The starting design is a nanobody set against a dinitrogenase iron-molybdenum cofactor biosynthesis protein, possibly just one domain of it. The structures and outcomes that follow all come from computation, and none has been checked by measurement.

Target: MRVCVATSGSGGMKDYVSPVFGRCPTFTVIDLEGSRIKNVTVMQNFASMLGGAGIQATQMIANSGCNVVIAGSFGPNSSQILSMTRMDVRLYPPMPVENAIDLFNRGMLQPIFAMPISPYYVR

Starting nanobody: QVQLQESGGGLVQAGGSLRLSCAASGYTGSFYAMGWYRQAPGKEREFVAAILSSGVTVYADSVKGRFTISRDNAKNTVYLQMNSLKPEDTAVYYCAAYEIRGGYHDYWGQGTQVTVSS

The two are predicted to dock like this:
Amino acid sequence: MRVCVATSGSGGMKDYVSPVFGRCPTFTVIDLEGSRIKNVTVMQNFASMLGGAGIQATQMIANSGCNVVIAGSFGPNSSQILSMTRMDVRLYPPMPVENAIDLFNRGMLQPIFAMPISPYYVR
Amino acid sequence: QVQLQESGGGLVQAGGSLRLSCAASGYTGSFYAMGWYRQAPGKEREFVAAILSSGVTVYADSVKGRFTISRDNAKNTVYLQMNSLKPEDTAVYYCAAYEIRGGYHDYWGQGTQVTVSS
Repeated sequence: MRVCVATSGSGGMKDYVSPVFGRCPTFTVIDLEGSRIKNVTVMQNFASMLGGAGIQATQMIANSGCNVVIAGSFGPNSSQILSMTRMDVRLYPPMPVENAIDLFNRGMLQPIFAMPISPYYVR
Repeated sequence: QVQLQESGGGLVQAGGSLRLSCAASGYTGSFYAMGWYRQAPGKEREFVAAILSSGVTVYADSVKGRFTISRDNAKNTVYLQMNSLKPEDTAVYYCAAYEIRGGYHDYWGQGTQVTVSS
């Protein structure tokens, strides 16, 4: 399983979940085997410098083979595309990536969609 | 318009306990998440704990097992129970609240000093 976390700084497990998806400076990519971290990679988000940053970032994440995307919020264009790709989308407030992965691993044991619709789909 | 007010800080001896409270005013809904951050002199602000509207909690490793975050959604109030306090916990503690309906917004309190003497 590949988890992509929007990160606010230079990336890595100690960096913070970005409050925004499309214009975050980096993505921290974690390969999980079950709950076990197998690999951590940082991607520069060149889409942040483009028009339509949310759309471009979404395409980059889809092309990277990510199964899960984590950020504090997603814009309407990103939300629409992500809903069509069946990607697991998690909205977490700012916290270190290591804590976000712990929270995500605990959420794997619970029906996330048994809760109200994620805020990024509400209008 | 939205204001967060922390209370409960102070001076305590190592091994002691404090309970912080943070009440939100000027907001009629429930925040998506509320949390606590802290900043010691000469250091960057760091994450302490957060609680989602679902009740799910997450803690920084340095406070797991010692601190407990909880909330009262009816009052838009978040609490931090801090037990087994250490001098390393000395910091200004900030409450934060997060709203994402209608776009991302964060709100911050003024901070409350916690000082743990050895």

Residues are numbered sequentially along each chain, not by an antibody scheme. The binder's A33, L52 and Y98 gather around target P93, with Y98 also touching P94. Binder Y32 lies against target L91, and binder Y104 against P19 and S73. From the framework, F47 covers target Y16, M95, P96 and N99, Y37 hydrogen-bonds to the backbone of P94, and K64 forms a salt bridge with D102. CDR2 runs alongside target N99 and R106. Every mutation below is in the binder.

## Step 1: T57D

Is the T57D variant predicted to retain less affinity than the starting design? No, it holds more.

In CDR2, T57 makes a backbone hydrogen bond with target R106. Aspartate keeps that bond and adds a salt bridge to the same arginine, which probably explains the gain. D57 is carried forward.

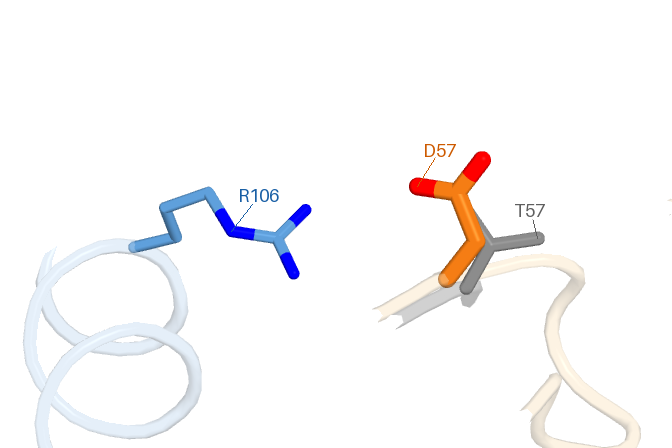
T57D beside target R106, with the old side chain in gray, the new one in orange and the target in blue. Dashes in these pictures mark polar contacts in a single prediction; only those that persist from model to model count as bonds in the text.

## Step 2: Y98S

Can you tell me whether Y98S gains or loses affinity? It is predicted to lose a great deal.

The CDR3 tyrosine rests against target P93 and P94, and aromatic faces pair well with proline rings. Small, polar serine offers no such surface. The variant cannot be placed reliably on the target, so we keep Y98.

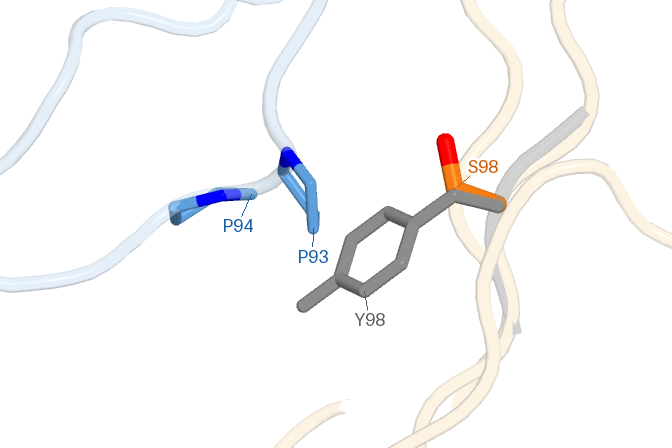
Y98S near target P93 and P94, with the variant laid onto the earlier design's pose.

## Step 3: L52I

Would the binder bind better or worse after L52I? Worse, according to the prediction.

L52 in CDR2 sits against target P93, which isoleucine only grazes. Binder V58 also loses target L103, although binder I100 picks up L91. Isoleucine is the same size as leucine but branches nearer the backbone, so shape seems to matter here. L52 stays.

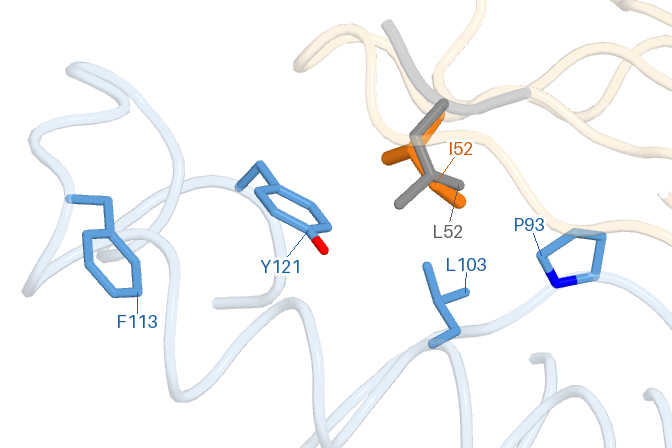
L52I among target P93, L103, F113 and Y121.

## Step 4: G103P

Briefly, what does G103P do to predicted binding? It impairs it.

This CDR3 glycine just brushes V122 and R123 at the end of the target chain. Proline makes no lasting contact, while binder I100 gains target L91. These small changes hardly explain the loss; perhaps the loop needs a backbone shape that rigid proline cannot adopt. Glycine remains.

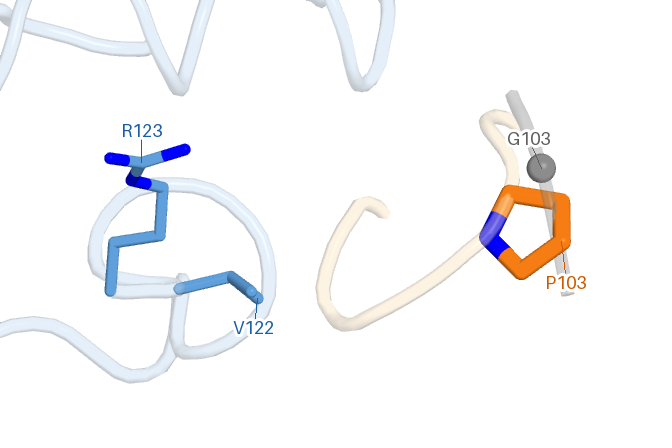
G103P near target V122 and R123.

## Step 5: Y32V

Is the Y32V variant expected to retain less affinity than the best design so far? No, it retains about the same.

Y32 in CDR1 leans on target L91, and the shorter valine has no consistent partner. Apparently that contact contributes little. With nothing gained, Y32 is kept.

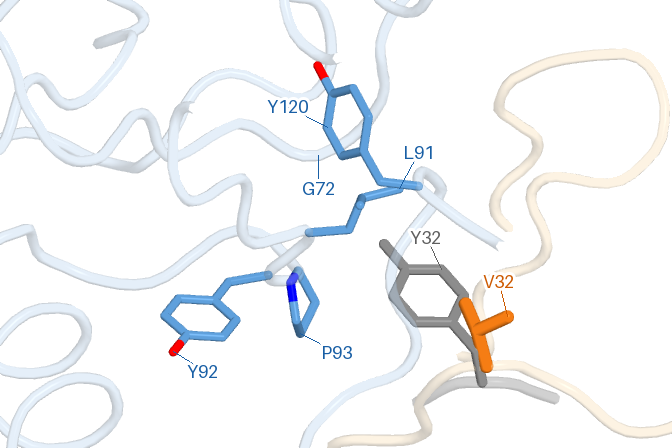
Y32V with target G72, L91, Y92, P93 and Y120.

## Step 6: Y59L

Does Y59L gain or lose affinity? Neither; predicted affinity is about unchanged.

Position 59 in CDR2 hydrogen-bonds to target N99 through its backbone, which leucine does just as tyrosine did. That probably makes the ring dispensable. Binder I100 again meets target L91, with no evident benefit, and the mutation is not adopted.

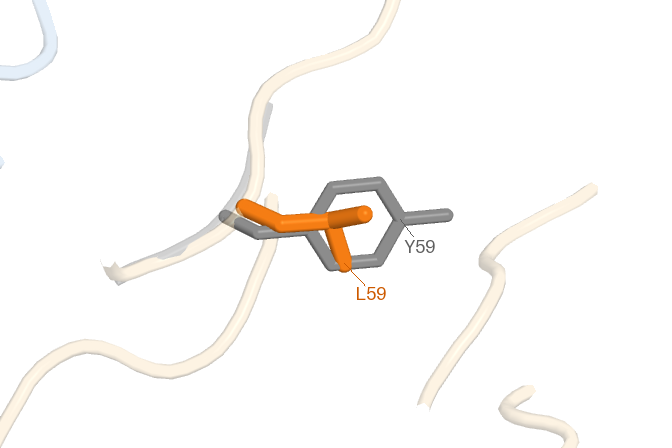
Y59L, with no target residue close enough to be drawn.

## Step 7: Y104P

Would binding be better or worse after Y104P? Much worse, the model predicts.

The CDR3 tyrosine spans target P19 and S73, whereas proline touches only S73. Binder D61 is no longer close to the like-charged target D102, but any relief is insufficient. Losing the ring against P19 is a likely cause, and proline may also distort the loop. Y104 stays.

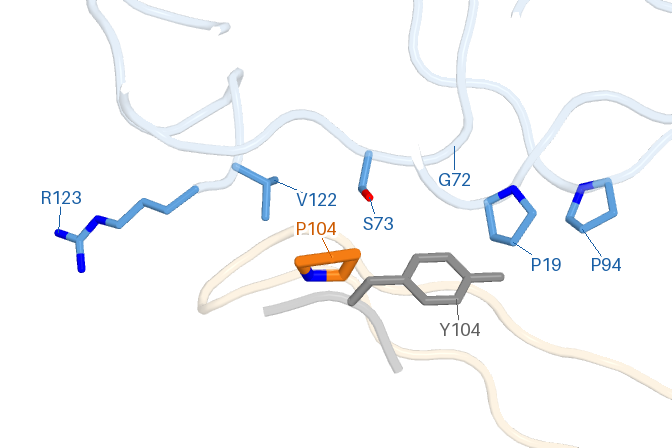
Y104P with target P19, S73 and their neighbors.

## Step 8: Y104E

And Y104E, what does it do to binding? It is predicted to impair it severely.

Glutamate holds on to neither target P19 nor S73, and the binder shifts on the target. A flexible, charged side chain is a poor substitute for a flat ring. Both replacements lose P19, suggesting that this contact helps seat CDR3. We keep the tyrosine.

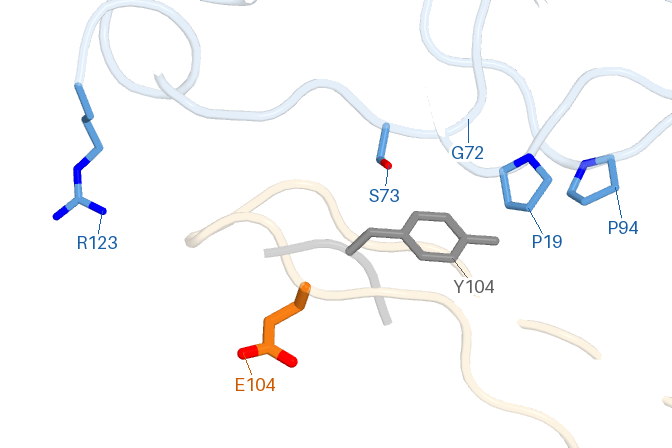
Y104E with target P19, S73 and nearby residues.

## Step 9: Y98A

Does the Y98A variant retain less affinity than the best design so far? Yes, far less in the prediction.

Alanine leaves only a methyl group where tyrosine covered target P93 and P94, and no dependable binding arrangement emerges. Since alanine is nonpolar, serine's polarity is unlikely to be the whole story in step 2. The missing ring is the common factor, and Y98 is retained.

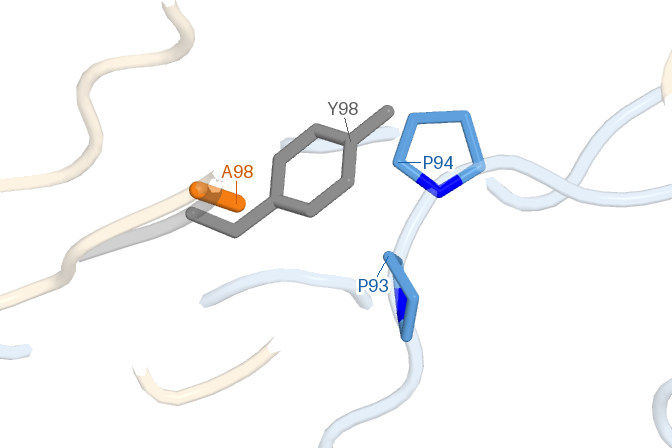
Y98A near target P93 and P94.

## Step 10: Y98I

Can you tell me whether Y98I gains or loses affinity? It suffers a large predicted loss.

Isoleucine restores some hydrophobic bulk, yet the model cannot settle on where the variant sits. A branched side chain presumably cannot reproduce tyrosine's flat face against target P93 and P94. The mutation is set aside.

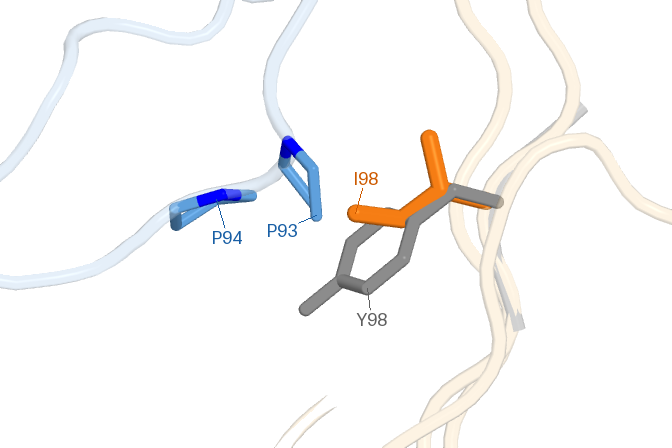
Y98I near target P93 and P94, overlaid on the earlier design's pose.

## Step 11: Y98E

Would the binder do better or worse after Y98E? It is expected to bind far worse.

The placement is again uncertain. Glutamate removes the ring and offers a negative charge to target P93 and P94, which have no charge to answer it. The uncharged replacements also fare badly, so we need not blame charge alone. Y98 remains.

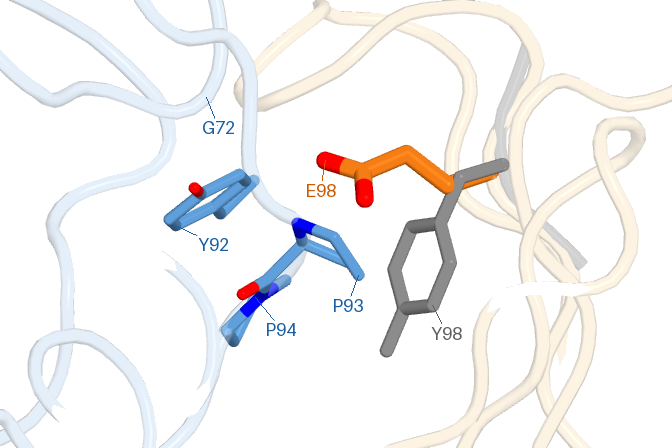
Y98E laid onto the earlier design's pose, with target G72, Y92, P93 and P94.

## Step 12: L52Y

In short, how does L52Y affect binding? It sharply impairs it in the model.

Leucine touches target P93, but with tyrosine there is no trustworthy complex to inspect. A ring may suit proline in general and still be too large for this spot. Together with L52I, this suggests a space fitted to leucine, which we keep.

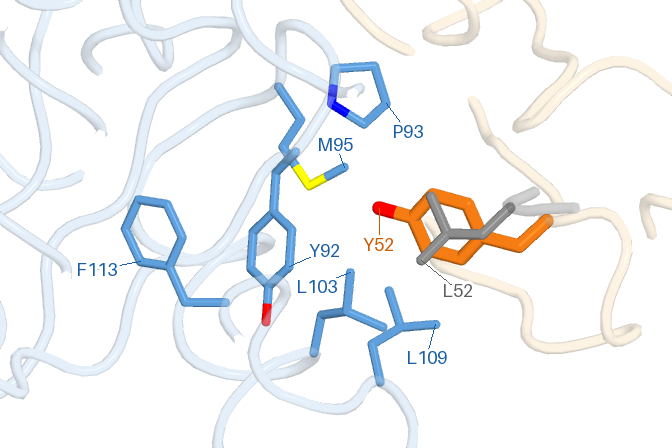
L52Y among target Y92, P93, M95, L103, L109 and F113.

## Step 13: D57K

Is the D57K variant predicted to retain less affinity than the best design so far? Yes, it retains less.

Lysine preserves the backbone hydrogen bond with target R106 but gives up the salt bridge and brings a positive charge near the arginine. Threonine, aspartate and lysine all make the backbone bond, so aspartate's advantage most likely lies in its charge. D57 stays.

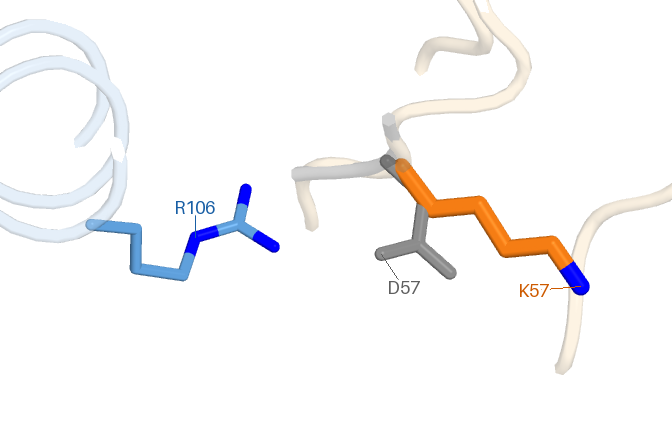
D57K beside target R106.

## Step 14: V56L

Does V56L gain or lose affinity? It gains, by prediction.

V56 in CDR2 touches L103 on a target helix. The longer leucine keeps that contact and reaches Q110 as well. Elsewhere, binder L52 meets target Y92 and binder I100 meets L91. Covering more surface plausibly accounts for the gain; the I100 contact is weaker evidence, having also appeared in steps that brought no benefit. L56 joins D57 in the best design so far.

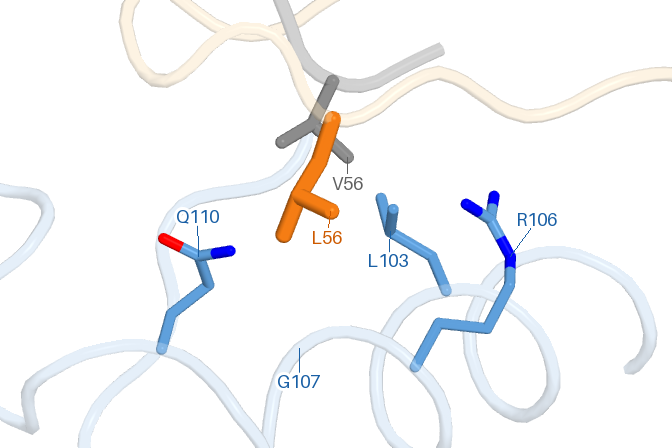
V56L with target L103, R106, G107 and Q110.

## Step 15: Y98F

Would the binder bind better or worse after Y98F? The prediction is worse.

Phenylalanine lacks only tyrosine's hydroxyl and still lies against target P93 and P94. Nearby, binder Y32 moves its hydrogen bond from the backbone of target G72 to that of L91, and binder I100 gains G72. The ring seems enough to hold the binder in place, while the hydroxyl may help arrange its surroundings, though the contacts do not show how. Y98 is kept.

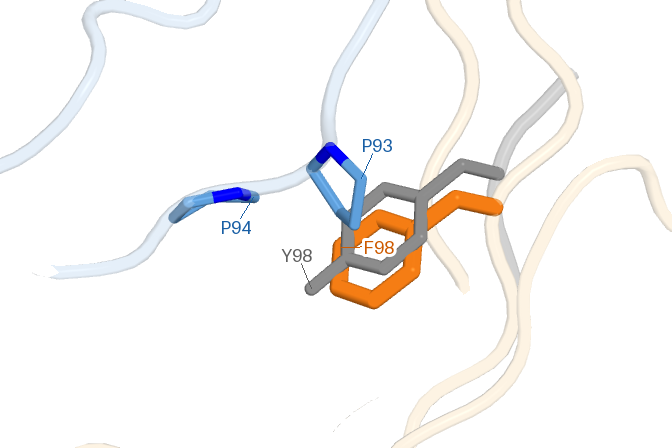
Y98F against target P93 and P94.

## Step 16: Y98I

With L56 present, what does Y98I do to predicted binding? It impairs it greatly.

As in step 10, trading the tyrosine for isoleucine leaves the binder without a reliable placement. The extra contact in CDR2 apparently cannot make up for the ring against target P93 and P94, so Y98 stays.

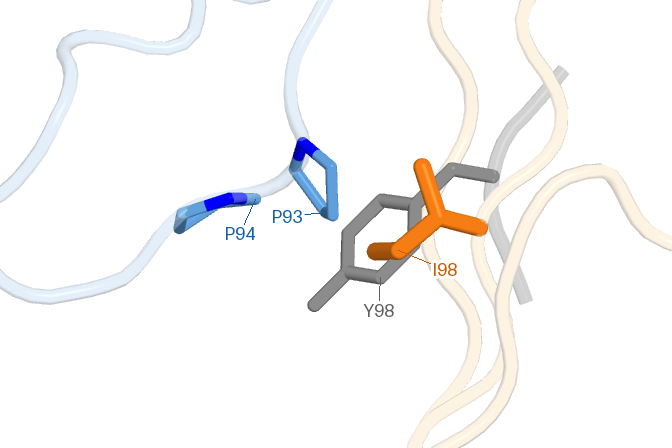
Y98I near target P93 and P94.

## Step 17: G55R

Does the G55R variant retain less affinity than the best design so far? No, it is predicted to hold more.

Neither glycine nor arginine makes a persistent target contact from this CDR2 position, so the contacts do not explain the gain. An effect on loop shape or overall charge is possible, but that is a guess. R55 is carried forward alongside L56 and D57.

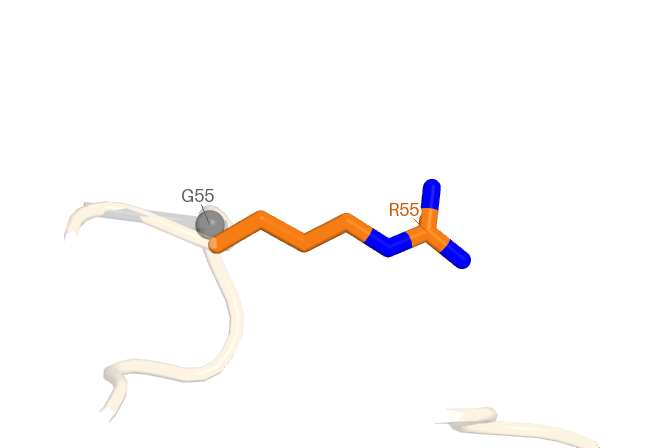
G55R, with no target residue near enough to be shown.

## Step 18: Y98F

With R55 in place, does Y98F gain or lose affinity? It loses heavily in the prediction.

The ring still meets target P93 and P94, and binder Y32 again switches its hydrogen bond from the backbone of G72 to that of L91. This time binder L52 also loses target Y92, which may contribute to the larger drop. Y98 remains.

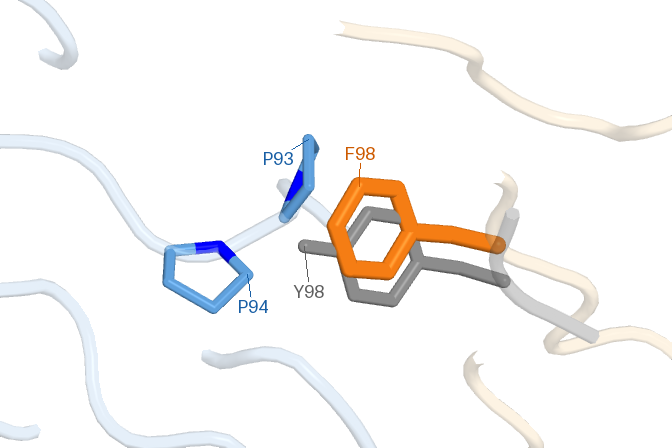
Y98F beside target P93 and P94.

## What this target wants

The best design overall carries G55R, V56L and T57D, three neighboring mutations in CDR2. It is predicted to bind far better than the starting design, and its interface is modelled with confidence.

Final nanobody: QVQLQESGGGLVQAGGSLRLSCAASGYTGSFYAMGWYRQAPGKEREFVAAILSSRLDVYADSVKGRFTISRDNAKNTVYLQMNSLKPEDTAVYYCAAYEIRGGYHDYWGQGTQVTVSS

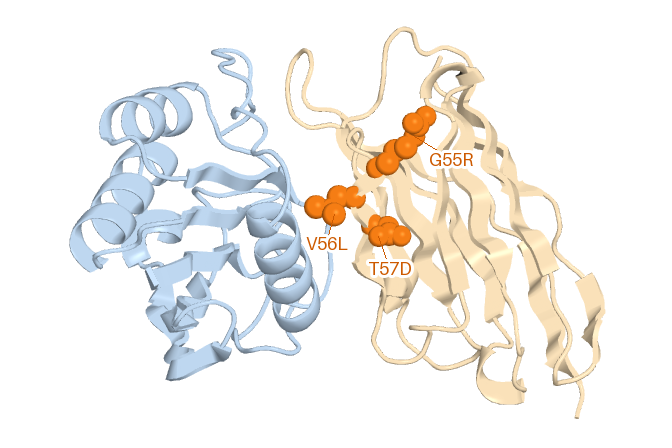
The whole final complex, with the target in pale blue, the binder in pale orange and the side chains that differ from the start as orange spheres.

The predictions favor two tyrosines in the binder's CDR3: Y98 against target P93 and P94, and Y104 against P19 and S73. Small, branched or acidic replacements at 98 are very costly, and even phenylalanine falls short. Proline and glutamate are to be avoided at 104, as is proline in place of binder G103.

In CDR2, they favor leucine at 52, beside target Y92 and P93, over isoleucine or tyrosine. Position 56 does better with leucine than valine; in the final complex it lies against target L103 and R106. Position 57 wants a negative charge to pair with R106 and does worse with a positive one. Arginine at 55 is favored for reasons the contacts leave open.

The binder's Y32 and Y59 each tolerate a smaller hydrophobic replacement. Its framework residues Y37, F47 and K64 keep their starting contacts but are never varied, so their importance is untested. Above all, the predictions favor a binder that keeps tyrosine rings on the target's prolines, adds hydrophobic reach near its L103 and offers an acid to its R106.